Interviewer: A leucine on one of the target's helices lies among several side chains of the binder. What are these two proteins?

Designer: The target is a toxin from Gammaproteobacteria, possibly just one domain of it, and the binder is a nanobody. Both the structures and the verdicts on whether binding rises, falls or holds come from computation, not measurement.

Interviewer: Here are the sequences, numbered sequentially with no antibody scheme.

Target: MQGKFTTSARAKQEIKDIYQNTVQKHGERQAQIYTDGLKSTLQLLADMPDMGRKCDEIRKGYQRHEYERHIIFYKKRNHDIFIVRILYDAMDAKRHL

Starting nanobody: QVQLVESGGGLVQAGGSLRLSCAASGYLDDSYRMGWFRQAPGKEREGVAAMILSIGHTLYADSVKGRFTISRDKGKNTVYLQMDSLKPEDTATYYCAAIRSDGNSSRIEHWGQGTQVTVSS

That leucine is the target's Leu44. Binder Ala50, in CDR2, rests against it and Met48. How does Ala50Met affect the thermodynamics of binding?

Designer: They are predicted to be about unaffected, so the starting design remains the baseline, the best so far. Methionine meets the same two residues, apparently fitting without adding anything.

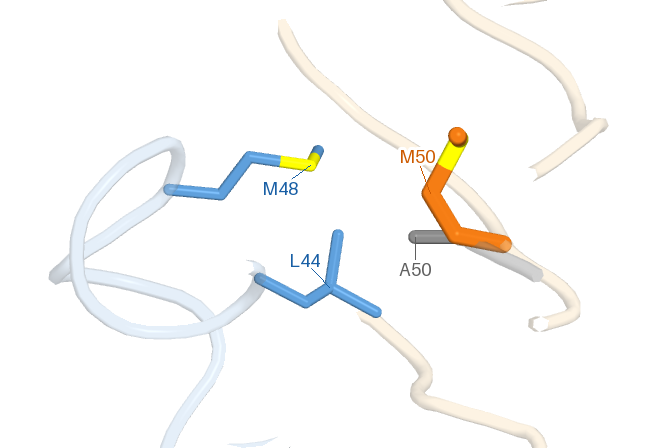
Ala50Met beside target Leu44 and Met48, with the old side chain gray, the new one orange and target residues blue. These views use one predicted model apiece and draw its polar contacts as dashes; the text counts only contacts that most of the models share.

Interviewer: Does Ala50Tyr, at the same spot, lose or gain affinity?

Designer: It loses a great deal of predicted affinity, and no reliable binding arrangement emerges. A rigid ring probably cannot fit where flexible methionine can.

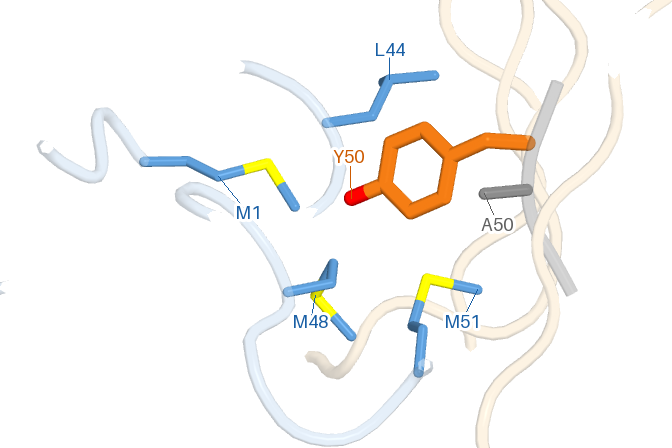
Ala50Tyr with target Met1, Leu44, Met48 and Met51.

Interviewer: Does Ala50Ser make a better binder?

Designer: No, a far worse one in the prediction, again without a dependable pose. Serine is small, so I suspect its hydroxyl is unwelcome against greasy Leu44 and Met48. Both tolerated residues here are nonpolar.

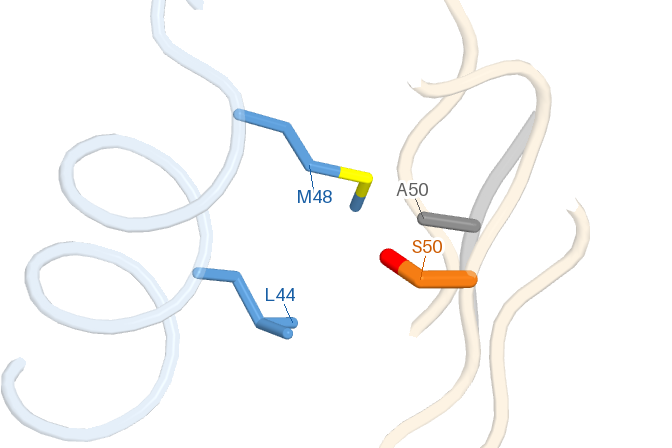
Ala50Ser with target Leu44 and Met48.

Interviewer: Binder Leu59, also in CDR2, nestles against target Leu44, Leu45, Met51 and His65. Quick check on Leu59Tyr: gain, loss or wash?

Designer: A large predicted loss, with the complex left uncertain. That mostly hydrophobic hollow likely suits leucine and cannot take a longer ring with a polar tip.

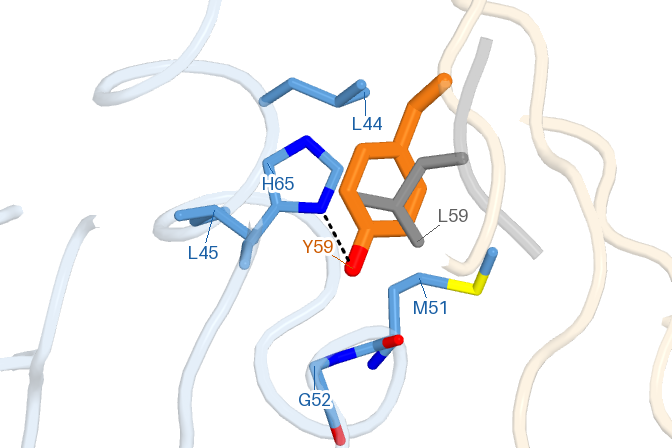
Leu59Tyr with target Leu44, Leu45, Met51, Gly52 and His65.

Interviewer: CDR2's Ile52 lies on target Ser40, Thr41 and Leu44. What does Ile52Tyr do to the favourability of binding?

Designer: Computed binding holds about level, and the baseline stays. Tyrosine trades Thr41 for Gln43, and the pose shifts. Binder Asp62 gains a salt bridge to target Arg53, while binder His57 loses its hydrogen bond to His65. These and other exchanges seem to cancel.

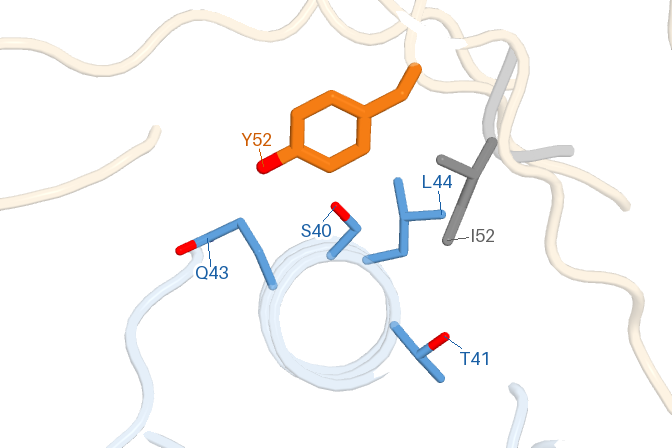
Ile52Tyr with target Ser40, Thr41, Gln43 and Leu44.

Interviewer: In CDR1, Arg33 leans on target Gln43 and Leu44 and forms a salt bridge with Asp47. Is affinity lost or gained with Arg33Val?

Designer: Predicted affinity is lost. Valine keeps only Leu44, the pose moves, and binder His57 leaves Thr41. Valine is probably too short to cover this stretch of helix, and it offers Asp47 no charge.

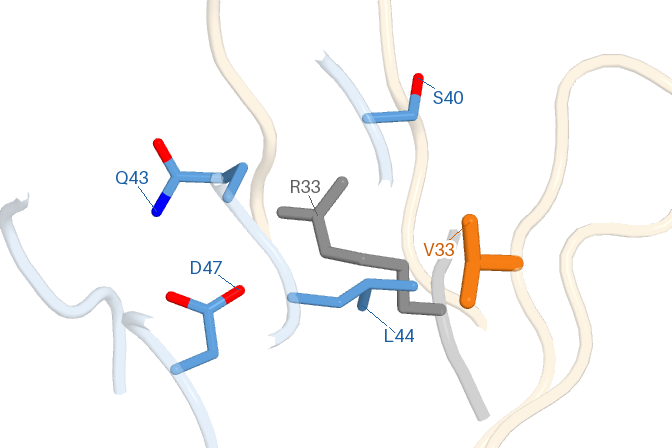
Arg33Val with target Ser40, Gln43, Leu44 and Asp47.

Interviewer: The next trial pairs Arg33Phe with Ile99Lys in CDR3, where the isoleucine only grazes target Asp47 and Met48. Is this a better binder?

Designer: Yes, by prediction, and both mutations enter the baseline. Phe33 lies against Leu44 and Asp47, and Lys99 hydrogen-bonds to the backbone of target Met1. The ring may cover the helix while lysine restores a nearby positive charge, but neither mutation can be credited alone.

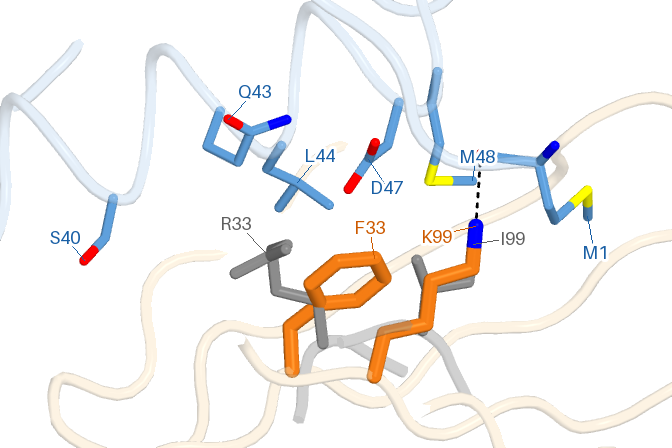
Arg33Phe and Ile99Lys with target Met1, Ser40, Gln43, Leu44, Asp47 and Met48.

Interviewer: CDR2's Thr58 skims target His65. CDR3's Arg107 touches Gln2 and Gln43 and makes a salt bridge to Asp47. Thr58Lys with Arg107His: gain, loss or wash?

Designer: A predicted wash, so neither is kept. Lys58 remains peripheral, and His107 retains only Gln2. A new hydrogen bond from binder Ser101's backbone to target Ser40 may offset the missing salt bridge.

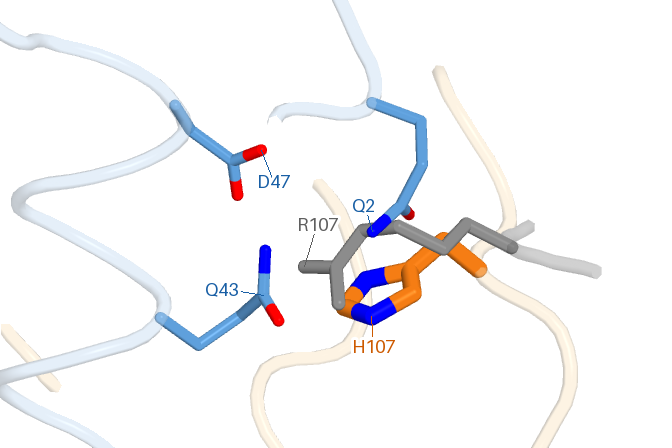
Arg107His with target Gln2, Gln43 and Asp47.

Interviewer: Back to Ile52, on target Ser40, Thr41 and Leu44. How does the favourability of binding respond to Ile52Val?

Designer: It goes down in the model. Valine reaches only Ser40, while binder Phe33 loses Asp47 and His57 packs less against His65. Since tyrosine is tolerated, this position seems to need enough length to reach Leu44.

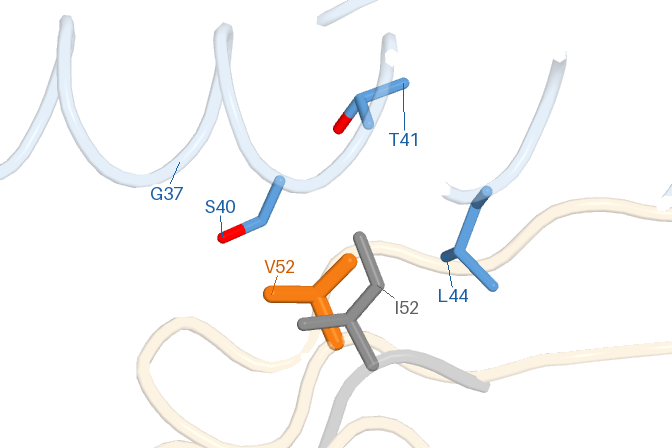
Ile52Val with target Gly37, Ser40, Thr41 and Leu44.

Interviewer: Asn104 in CDR3 has no lasting contact with the target. Does Asn104Pro lose or gain affinity?

Designer: It gains predicted affinity and joins the baseline. Proline only brushes target Gly3 and Gln43, but binder Phe33 moves from Asp47 onto Ser40 and Gln43, and His57 eases off His65. Proline restricts the backbone, so it may hold the loop in a useful shape.

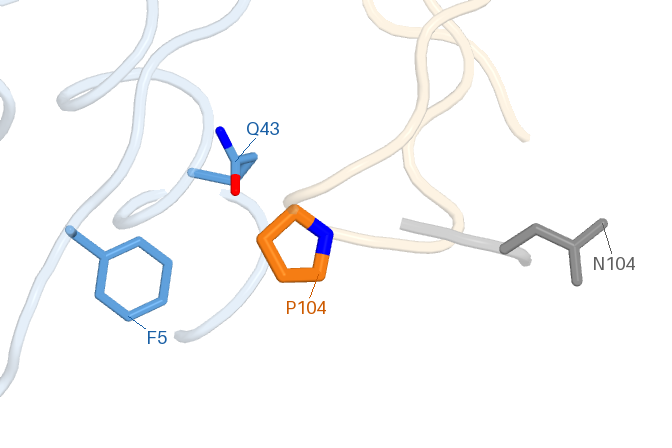
Asn104Pro with target Phe5 and Gln43, the old binder overlaid on the new pose.

Interviewer: Binder Thr58 still just skims target His65. Does Thr58Asp improve the binder?

Designer: No, it is predicted to be far worse. Aspartate makes the same marginal touch, so the contacts don't explain the drop.

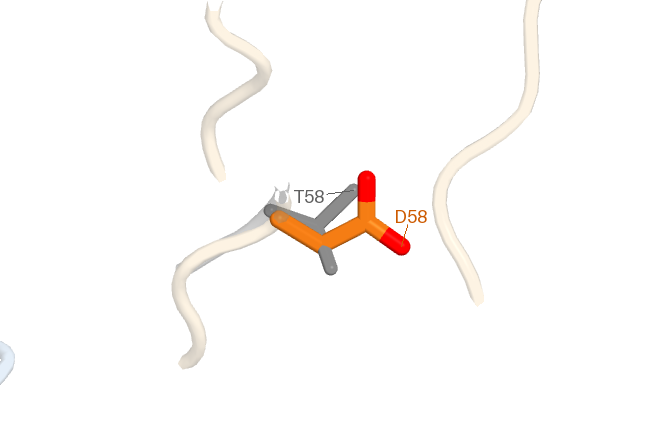
Thr58Asp, with no target residue near enough to be drawn.

Interviewer: The backbone of Ser106, in CDR3, hydrogen-bonds to target Gln2. Gain, loss or wash for Ser106Pro?

Designer: A computed loss. The hydrogen bond disappears, possibly because proline lacks a backbone NH or bends the loop away. Binder Phe33 slips from Ser40 and Gln43 back to Asp47, and Lys99 loses its packing on Asp47, although Arg107 forms a salt bridge there.

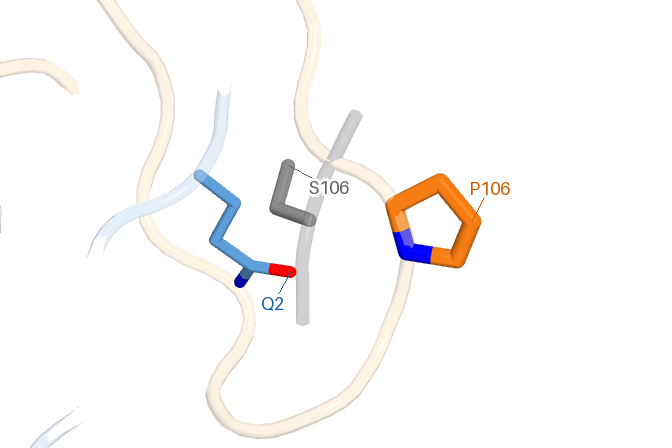
Ser106Pro with target Gln2.

Interviewer: Binder Phe33 covers target Ser40, Gln43 and Leu44, and Thr58 is at the edge of His65. How do Phe33His and Thr58Ser together affect the thermodynamics?

Designer: Predicted binding becomes much less favourable. His33 misses Gln43, Ser58 stays marginal, and packing is lost between binder Ala50 and Leu44 and between Lys99 and Asp47. A smaller, more polar ring may cover the helix poorly, but position 58 can matter too, so the cause is unresolved.

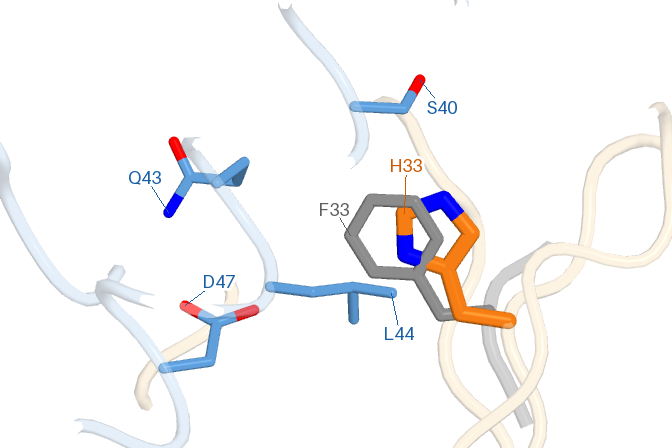
Phe33His with target Ser40, Gln43, Leu44 and Asp47.

Interviewer: In this baseline, binder Lys99 packs against target Asp47 and forms a salt bridge with it. Does Lys99Arg lose or gain affinity?

Designer: It loses heavily in the prediction. Arginine keeps the salt bridge but packs against Gln2 instead, and binder Asp62 loses contact with Arg53. Charge alone seems insufficient, and the broader tip may fit badly.

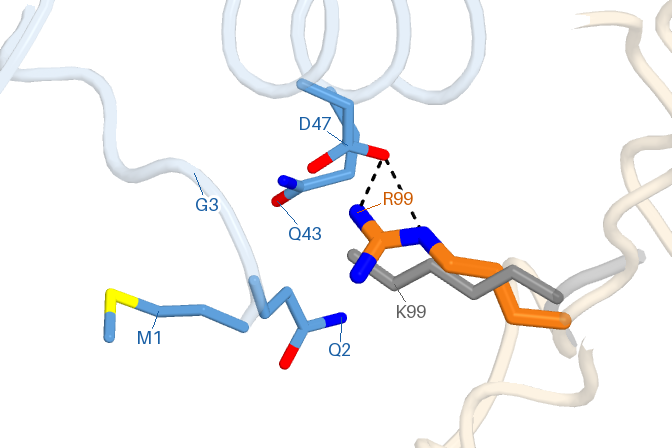
Lys99Arg with target Met1, Gln2, Gly3, Gln43 and Asp47.

Interviewer: CDR3's Ile108 hardly reaches target Gln2. Does Ile108Phe make a better binder?

Designer: Yes, the prediction improves, and this becomes the baseline. The ring settles against target Met48, and aromatic rings pair well with methionine. That probably outweighs the hydrogen bond binder Glu109 loses to Met1's backbone.

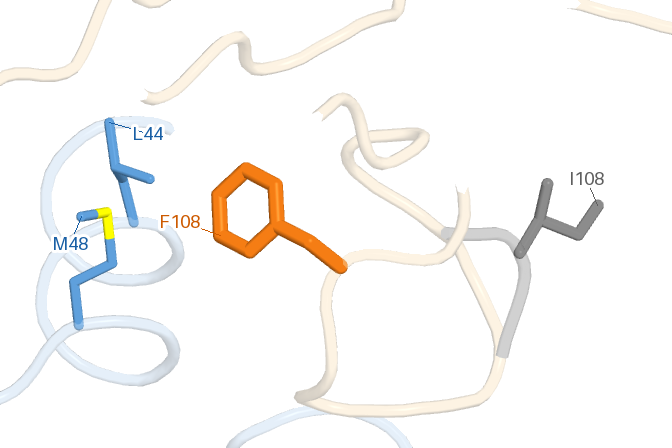
Ile108Phe with target Leu44 and Met48, the old binder overlaid on the new pose.

Interviewer: Binder Ser106 now makes a backbone-to-backbone hydrogen bond with target Met1 and rests on Gln2. Ser106Gly: gain, loss or wash?

Designer: A modelled wash, so serine stays. Glycine's backbone bonds to Asp47 instead. Set beside proline, this suggests that a backbone able to hydrogen-bond matters more here than the side chain.

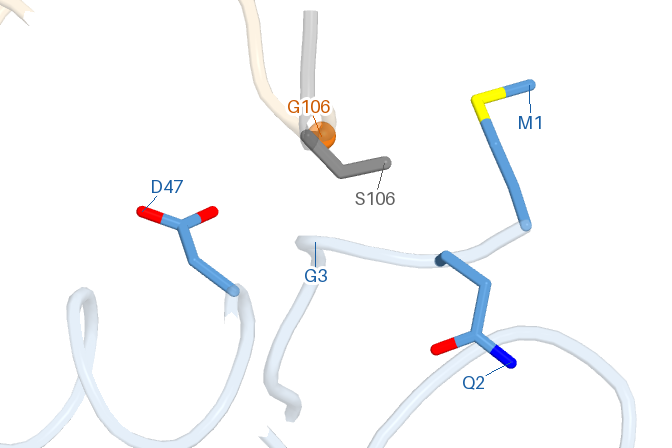
Ser106Gly with target Met1, Gln2, Gly3 and Asp47.

Interviewer: Gly103 in CDR3 lightly touches target Gln2. How does Gly103Ser affect the favourability of binding?

Designer: It is essentially unaffected in the prediction, and the baseline stands. Serine finds no consistent partner on the target, so it presumably has little to contribute.

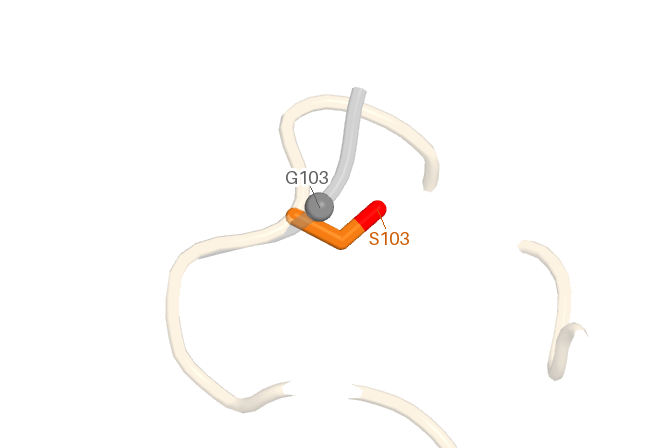
Gly103Ser, with no target residue near enough to be drawn.

Interviewer: Which design comes out best overall?

Designer: The one carrying Arg33Phe, Ile99Lys, Asn104Pro and Ile108Phe. It is predicted to bind far better than the start, with a confidently modelled interface.

Final nanobody: QVQLVESGGGLVQAGGSLRLSCAASGYLDDSYFMGWFRQAPGKEREGVAAMILSIGHTLYADSVKGRFTISRDKGKNTVYLQMDSLKPEDTATYYCAAKRSDGPSSRFEHWGQGTQVTVSS

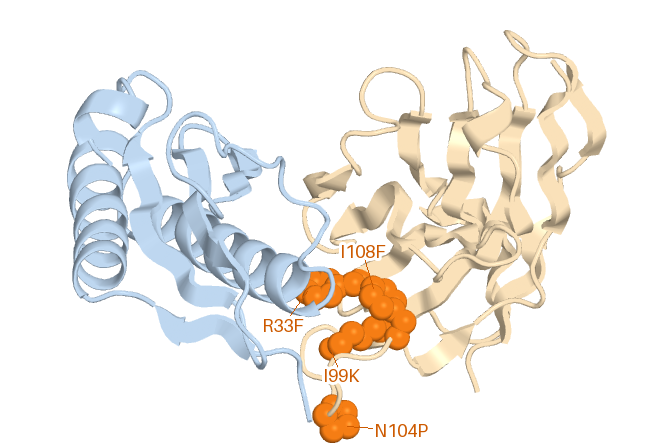
The whole final complex, with the target pale blue, the binder pale orange and side chains that differ from the start as orange spheres.

Interviewer: So what does this target want from a binder?

Designer: The predictions favor nonpolar cover over target Leu44 and Met48. On the binder, that means alanine or methionine at 50, leucine at 59, something with isoleucine's reach at 52, and phenylalanine at 108 joining framework Phe37 on Met48. They also favor Phe33 across the helix together with Lys99, which pairs with target Asp47.

Around that core, binder Ile55 rests on target Gly37, His57 hydrogen-bonds to His65, and Asp62 lies against Arg53. In CDR3, the predictions favor proline at 104 and serine or glycine at 106. In the final model, the backbones of Pro104 and Ser106 hydrogen-bond to the target's N-terminal residues.

They count against serine or tyrosine at 50, tyrosine at 59, valine at 33 or 52, aspartate at 58, arginine at 99, proline at 106, and His33 combined with Ser58.